The target is an NADPH-dependent FMN reductase-like domain-containing protein from Alcaligenaceae.

Target sequence: MNNAPLLLIVWHSRTGAAQAMAQAAADGARDVATWAANEQAAEPAQPGTKPGSSAATGAAGDNVLRVSLMQADDVRIDDLLESDAYLFCAPENLGSLSGAMKEFFDRCYYGALDADGGSLIGGRPYGLMISAGSDGSGAARQAERICTGWRLRQAAAPLIARNGAQTPSQILAPKIVAPAILQDCKDLGGLLAGLLLMGS

Starting minibinder sequence: DDDDDDDDDDDDDDDESRKKLRLQMIEKIIKMKDNIKTQIKSVKKKLKEAKSGEMRKALKKIIKKLKVKIKFLEYLLKQILKQLKKN

This is the structural model for those sequences.
């Protein structure tokens, strides 16, 4: 059984933006895990231990921190209970979280509460990434309210990526996320990974 | 000739929100680093007073782990600071 801490990234995407943002966050978290594994392997050689090396791969990072990237429709309550930190990534649709992301929250919410109404996942850190045309604050507030009900600890302000789409055809068109925004997602993923590695 | 005043004033909403996120992450990293520095100082005091070789070895291992955490936080800070360009 791998006892390394687990970051769960839950995402939903209609046009590709939230998917790209979620993948960037996963990449950032995995880069941090790889860095941490390499630092551990760089300890002075002892009899029977491998020397620290640049040969450590992303698979070696899994011994230090695991990252699970899951679509909202696939996530069940056990996935939440097994995870130590979360990133939620979805578009804002019509002023709210996308329907699939909201359904995930509806489906899983009460399963994370105990019989006394406390939270089985309370105190665990989370981050939030929203893709939007011009706003995104409605979806962010909705997600924050739900996560407060779970007593999760917000690691950073919501990351809202606005693409400026206004017409139906612009809103529905496939999206490409700016590299600077993808780097912010990557950094947020890295931050969550760092919090897990620090035991915060 | 000194007429090269460029105002690179970014318009507000996306850039402001992303800048706020990065600043909050930087603040959190700095606080964690300061806490670990305090822990290292405390453990070093205990190391100076330790009398058994076994205790000294354990305290040195703790200091080493805390120093690795500092290197990790410096790595994260470096990555996030790259994104605070003036452009």
């Amino acid at each position: 059984m791998n006892n390394a801490p687990l970051l769960l990234i839950v995402w939903h995407s209609r046009t590709g933006a939230a998917q790209a943002m979620a993948q960037a966050a996963a990449d950032g978290a995995r880069d941090v895990a790889t860095w941490a594994a390499n630092e551990q392997a760089a300890e002075p050689a002892q009899p029977g231990t491998k020397p620290g090396s640049s040969a450590a791969t992303g698979a070696a990072g899994d011994n230090v921190l695991r990252v699970s990237l899951m679509q909202a429709d696939d996530v069940r309550i056990d996935d939440l209970l097994e995870s130590d930190a979360y990133l939620f990534c979805a578009p804002e649709n019509l002023g709210s979280l996308s329907g699939a992301m909201k359904e995930f929250f509806d489906r899983c919410y009460y399963g994370a509460l105990d019989a006394d109404g406390g939270s089985l996942i309370g105190g665990r850190p989370y981050g939030l990434m929203i893709s939007a045309g011009s706003d995104g604050s409605g979806a962010a507030r909705q997600a924050e309210r739900i996560c407060t009900g779970w007593r999760l600890r917000q690691a950073a302000a919501p990351l809202i990526a606005r693409n400026g789409a206004q017409t139906p055809s612009q809103i529905l068109a496939p999206k490409i996320v700016a590299p600077a925004i993808l780097q912010d997602c990557k950094d947020l993923g890295g931050l969550l990974a760092g919090l897990l590695l620090m035991g915060s | 000739d000194d007429d090269d005043d460029d105002d690179d004033d970014d318009d507000d909403d996306d850039d402001e929100s992303r800048k706020k996120l990065r600043l909050q992450m930087i603040e959190k990293i700095i606080k964690m680093k300061d806490n670990i520095k305090t822990q290292i100082k405390s453990v070093k005091k205990k190391l100076k007073e330790a009398k058994s070789g076994e205790m000294r070895k354990a305290l040195k291992k703790i200091i080493k782990k805390l120093k690795v955490k500092i290197k990790f936080l410096e790595y994260l800070l470096k990555q996030i600071l790259k994104q605070l360009k003036k452009n």

Every structure described here, and every verdict on whether binding rises, falls or holds steady, comes from computation rather than measurement.

What does Phe72Met do in the binder's second helix?

Result: The modelled interface improves greatly, and this design becomes the baseline. Phe72 lay against the target's Val32, Trp35, Gly194, Leu197 and Met198. Methionine keeps these contacts except for Val32, while in the binder's first helix Arg18 reaches target Ala180 and Ile29 reaches target Leu191. A flexible hydrophobic chain may fit this greasy patch better than a rigid ring, letting both helices settle.

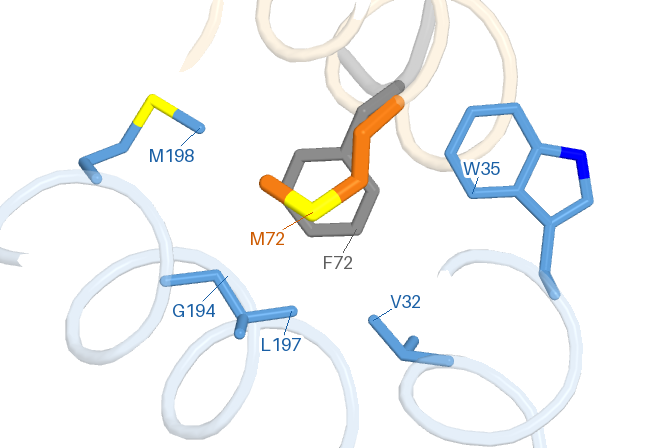
Phe72Met beside target Val32, Trp35, Gly194, Leu197 and Met198, with the old side chain gray, the new one orange and target residues blue. Here and below, any dashes link polar atoms that lie close in one sampled model; the text goes by what most predictions agree on, which may be fewer bonds.

What happens with Arg22His in the first helix and Tyr75Met in the second?

Result: Predicted binding is sharply reduced, so the baseline stays. Arg22 formed salt bridges with the target's Asp184 and Asp187, and Tyr75 rested on target Trp35. The variant cannot be placed reliably, so its contacts are unknown. A short, mostly neutral histidine would be a poor stand-in for arginine beside these acids, but either substitution could be responsible.

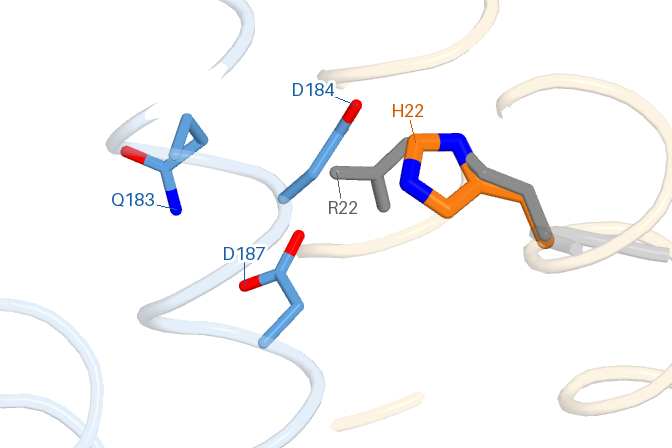
Arg22His near target Gln183, Asp184 and Asp187, with the variant laid onto the earlier design's pose.

How does Lys64Arg fare in the second helix?

Result: The substitution is predicted to be tolerated, without displacing the baseline. Lys64 made a salt bridge with Glu43 in a target loop, whereas arginine only grazes that residue. This particular ion pair seems to contribute little.

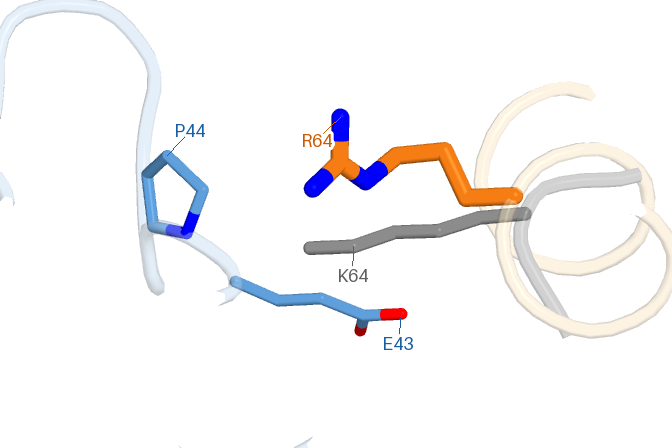
Lys64Arg near target Glu43 and Pro44.

What about Leu21Lys in the first helix together with Lys64Gly?

Result: The modelled interface deteriorates badly, and the pair is dropped. Leu21 sat against the target's Ala157 and Leu159. Lysine still touches Ala157 and hydrogen bonds to the backbone of target Pro158, but leaves Leu159. Gly64 has no stable partner, and the contacts that binder Arg18 and Ile29 gained in the first trial disappear.

Since the Glu43 bridge already looked dispensable, likelier causes are a charge on a nonpolar surface, a glycine loosening the helix, or both.

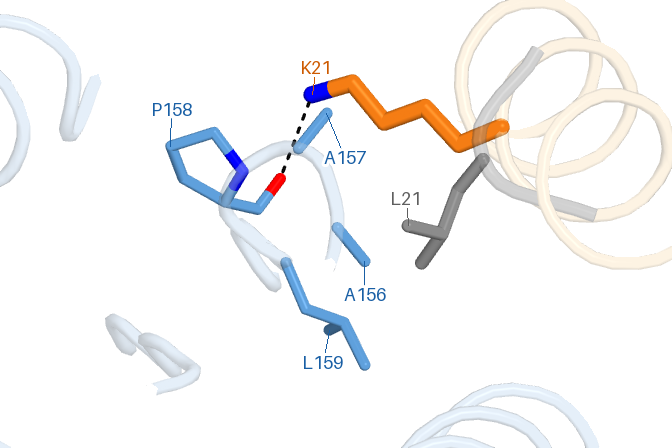
Leu21Lys beside target Ala156, Ala157, Pro158 and Leu159.

Does Asp1Ser, at the binder's N-terminus, make a difference?

Result: Predicted binding is essentially unchanged, and Asp1 stays. Neither residue makes lasting contact with the target, which probably explains why removing the charge matters so little.

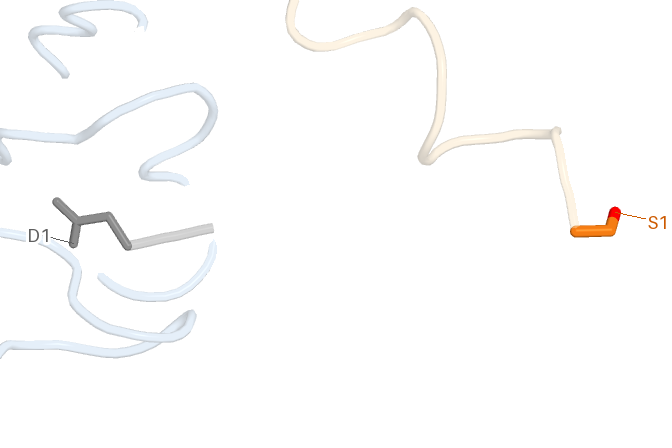
Asp1Ser, with the old binder laid onto the new pose and no target residue close enough to draw.

What follows from Asp10Val in the first helix and Lys71Arg in the second?

Result: The pair is predicted to be advantageous, and both enter the baseline. Position 10 has no consistent target contact before or after. Lys71 leaned on the target's Trp35, and arginine does the same while adding a salt bridge to target Glu39. Elsewhere, binder Arg18 loses target Ala180, and binder Arg22 loses its bridge to target Asp187.

Arginine's long chain and flat, charged tip suit a site with a ring and an acid one helical turn apart. That is the more visible explanation, though an indirect effect of valine cannot be excluded.

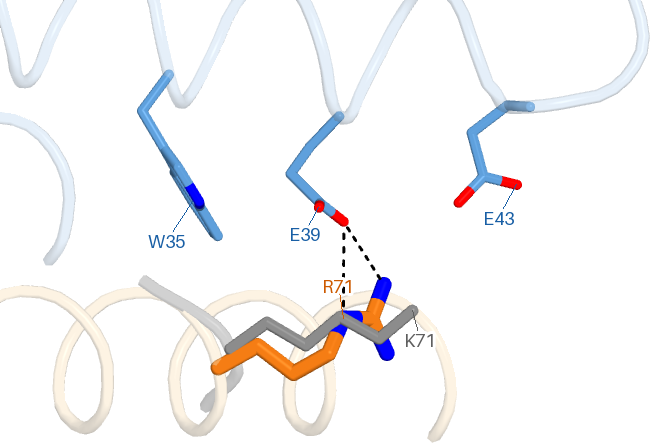
Lys71Arg with target Trp35, Glu39 and Glu43.

How do Lys69Asn and Gln83Asn, both in the second helix, affect the complex?

Result: Predicted binding is improved, and the baseline takes on both. Asn69 stays against the target's Met198 but gives up the hydrogen bond that lysine made to its backbone. Asn83 keeps glutamine's contact with target Gln183 and adds hydrogen bonds to target Asp184 and Asp187. The binder's terminal Asn87 now meets target Ala180, while binder Lys28 and Ile36 part from target Leu191 and Met198, respectively.

The shorter amide at 83 may be better placed to donate hydrogen bonds to the acids, although the gain can only be assigned to the pair.

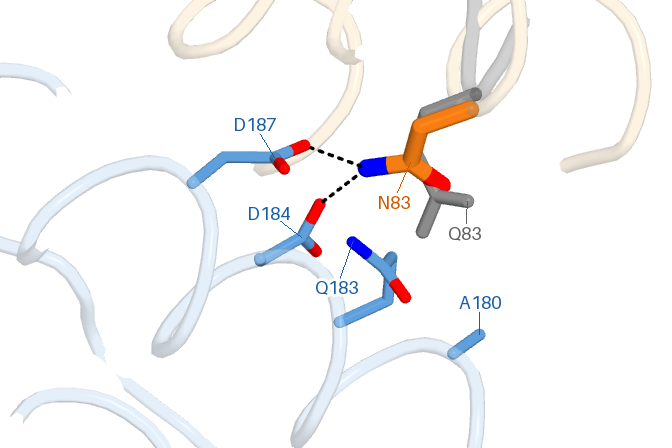
Gln83Asn among target Ala180, Gln183, Asp184 and Asp187.

What is the effect of Leu21Phe with Met32Leu, both in the first helix?

Result: Predicted binding holds about level, and neither is adopted. Phe21 retains leucine's contacts with the target's Ala157 and Leu159 and extends to Pro158, Asp184 and Leu188. Binder Leu32 keeps target Leu195 but loses Met198, and binder Arg18 loses its salt bridge to target Asp184. The gains and losses may cancel.

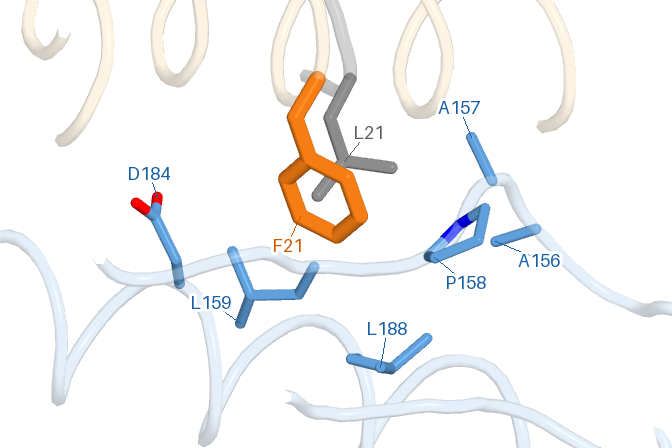
Leu21Phe with target Ala156, Ala157, Pro158, Leu159, Asp184 and Leu188.

And Leu21Phe on its own?

Result: Again the change is predicted to be tolerated, and the baseline keeps leucine. The ring covers the target's Ala157, Pro158, Leu159 and Leu188, while binder Met32 slips away from target Met198. There is apparently room for a larger hydrophobic residue, but wider coverage brings no net gain even without Met32Leu.

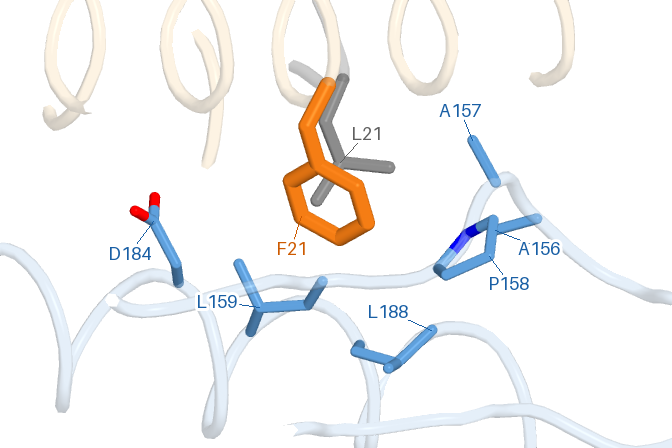
Leu21Phe alone, near target Ala156, Ala157, Pro158, Leu159, Asp184 and Leu188.

What comes of combining Asp14Ala in the first helix with Tyr75Lys?

Result: The modelled interface is no better or worse, so the baseline stands. Ala14 still touches the target's Arg162 but cannot form aspartate's salt bridge. Lys75 takes over tyrosine's contact with target Trp35, from which binder Arg71 and Met72 withdraw.

In exchange, binder Val10 meets target Ser134, binder Ile36 regains target Met198, and binder Lys28 returns to target Leu191, away from the like charge of target Arg153. These adjustments may offset the losses.

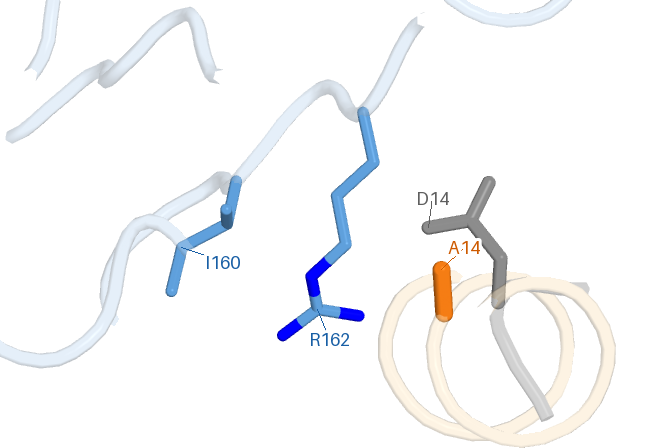
Asp14Ala beside target Ile160 and Arg162.

How does the complex respond to Tyr75Arg?

Result: Predicted binding stays about the same, and the substitution is not kept. Arginine replaces tyrosine against the target's Trp35, and the binder shifts. Its Arg71 and Met72 lose Trp35, and Met72 also loses target Met198. Meanwhile, binder Lys28, Ile36 and Val68 pick up target Leu191, Met198 and Glu39, respectively. A long cationic side chain can lie along a tryptophan ring, which may be why both arginine and lysine serve here.

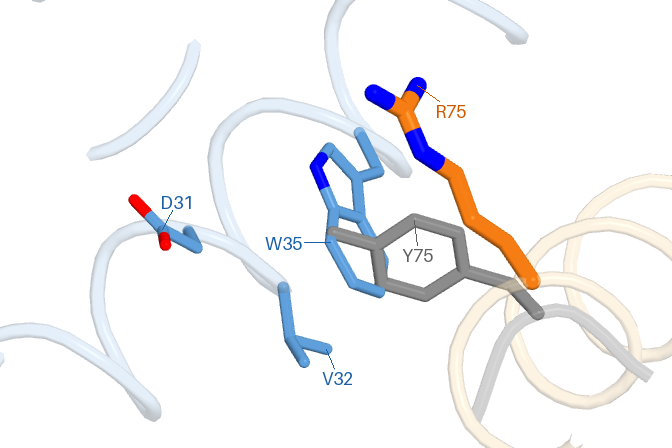
Tyr75Arg near target Asp31, Val32 and Trp35.

What do Lys28Val and Met32Leu do together in the first helix?

Result: The pair is predicted to be neutral and is left out of the baseline. Lys28 lay against the target's Leu195 but close to the positive Arg153. Valine removes that like-charge pairing, yet only brushes target Ala155 and Leu191. Binder Leu32 this time holds target Met198 and lets go of Leu195. Any relief from repulsion may be paid for in lost packing.

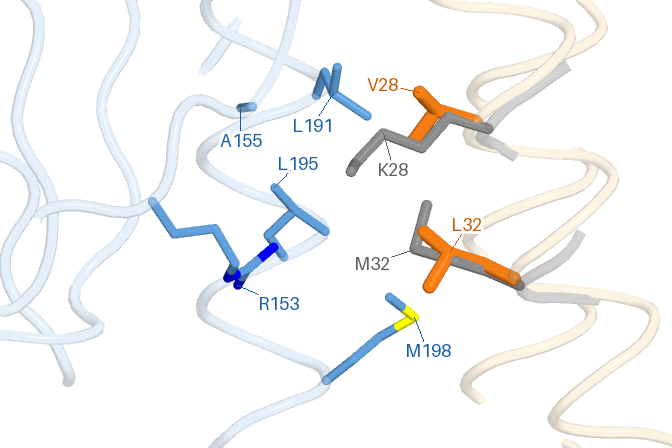
Lys28Val and Met32Leu with target Arg153, Ala155, Leu191, Leu195 and Met198.

Does Gln24Asn in the first helix alter the picture?

Result: Predicted binding is effectively unchanged, and glutamine remains. Gln24 makes only slight contact with the target's Ala157, whereas asparagine hydrogen bonds to its backbone. Binder Arg18 rests more closely on target Asp184, and binder Lys28 gains target Ala156 while leaving Arg153. These changes look favorable, so the contacts do not explain the flat outcome.

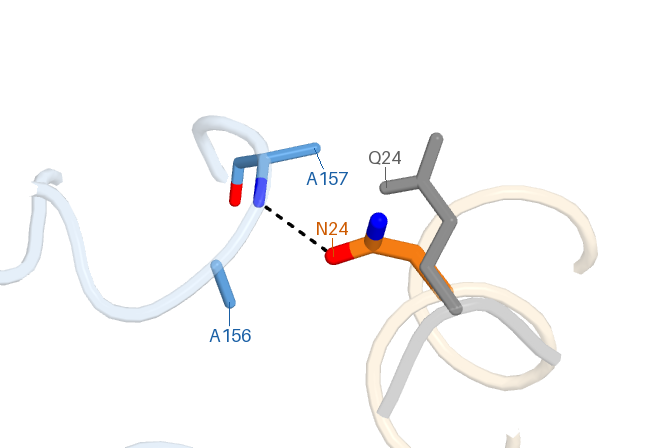
Gln24Asn beside target Ala156 and Ala157.

What happens with Tyr75Ile?

Result: The substitution is predicted to be damaging and is set aside. Isoleucine still touches the target's Trp35, but the binder shifts. Its Arg71 and Met72 lose Trp35, and Met72 loses target Met198, while binder Leu21, Lys28 and Ile36 gain target Ala156, Leu191 and Met198, respectively.

Tyr75Arg caused a similar rearrangement without a penalty, so the shift alone is no explanation. A short, branched side chain may simply cover tryptophan less well than tyrosine, lysine or arginine.

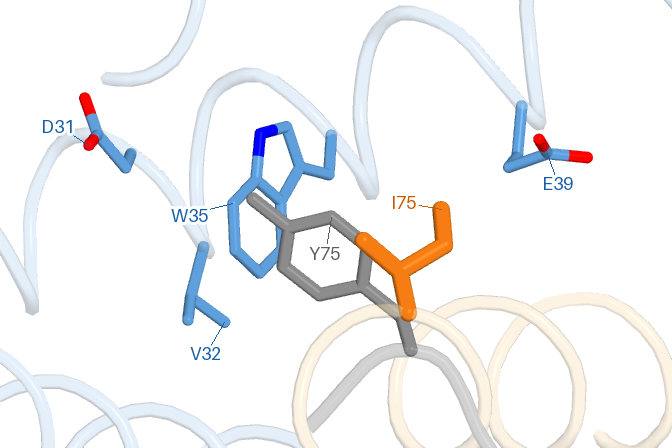
Tyr75Ile near target Asp31, Val32, Trp35 and Glu39.

How does Arg18Tyr play out in the first helix?

Result: The modelled interface holds steady, as does the baseline. Arg18 touched the target's Ile181 and formed a salt bridge with Asp184. Tyrosine keeps Ile181 and trades the bridge for hydrogen bonds to the backbone of target Ile160 and Arg162. Binder Met25 loses target Leu188, and binder Asn83 loses its hydrogen bond to target Asp187. The new bonds plausibly balance these losses.

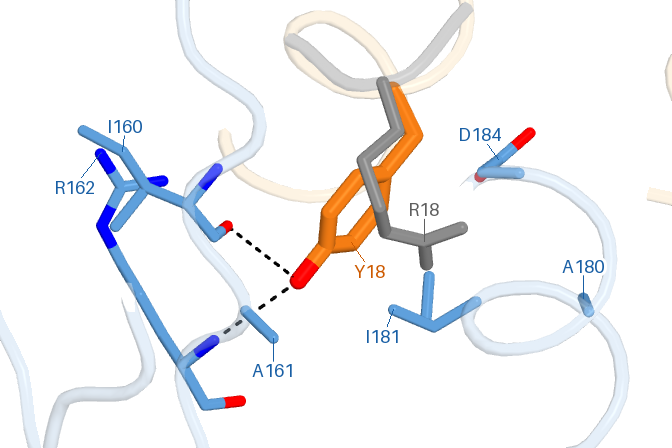
Arg18Tyr among target Ile160, Ala161, Arg162, Ala180, Ile181 and Asp184.

The best design overall comes from the seventh trial and carries Asp10Val, Lys69Asn, Lys71Arg, Phe72Met and Gln83Asn. Its interface is modelled with confidence, and its predicted binding is far better than that of the starting design.

Final sequence: DDDDDDDDDVDDDDDESRKKLRLQMIEKIIKMKDNIKTQIKSVKKKLKEAKSGEMRKALKKIIKKLKVNIRMLEYLLKQILKNLKKN

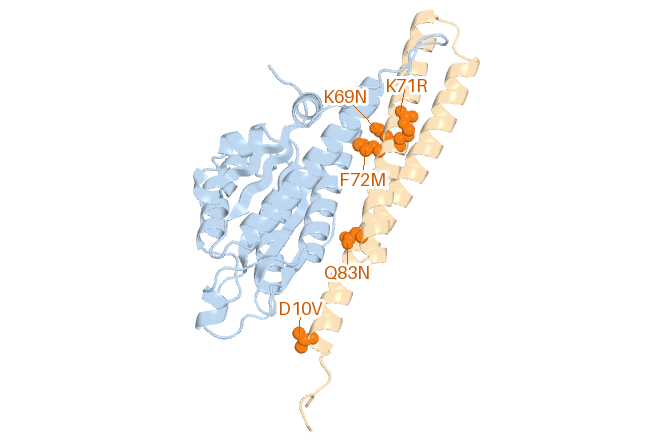
The whole final complex, with the target pale blue, the binder pale orange and side chains that differ from the start as orange spheres.

For this target, the predictions favor a hydrophobic center with polar partners around it. The clearest preference is for flexible methionine over phenylalanine at binder position 72, which in the final model meets the target's Val32, Trp35, Gly194, Leu197 and Met198. Binder Met25, Met32 and Leu73 extend that packing across target Leu188, Leu191, Leu195 and Met198. Position 21 accepts leucine or phenylalanine against target Ala157 and Leu159, and position 75 suits an aromatic or long cationic side chain against target Trp35.

The target's acids appear to want positive charges or hydrogen bond donors: binder Arg71 for Glu39, Arg22 for Asp184, and Asn83 for Asp184 and Asp187. Support for these comes from paired substitutions, so their individual worth is uncertain. Binder position 18 can use either arginine or tyrosine.

The predictions argue against isoleucine at 75, and strongly against the combinations Arg22His with Tyr75Met and Leu21Lys with Lys64Gly. They also give no reason to chase contacts for their own sake, since neither a bigger side chain at 21 nor an added backbone hydrogen bond at 24 improves the modelled interface.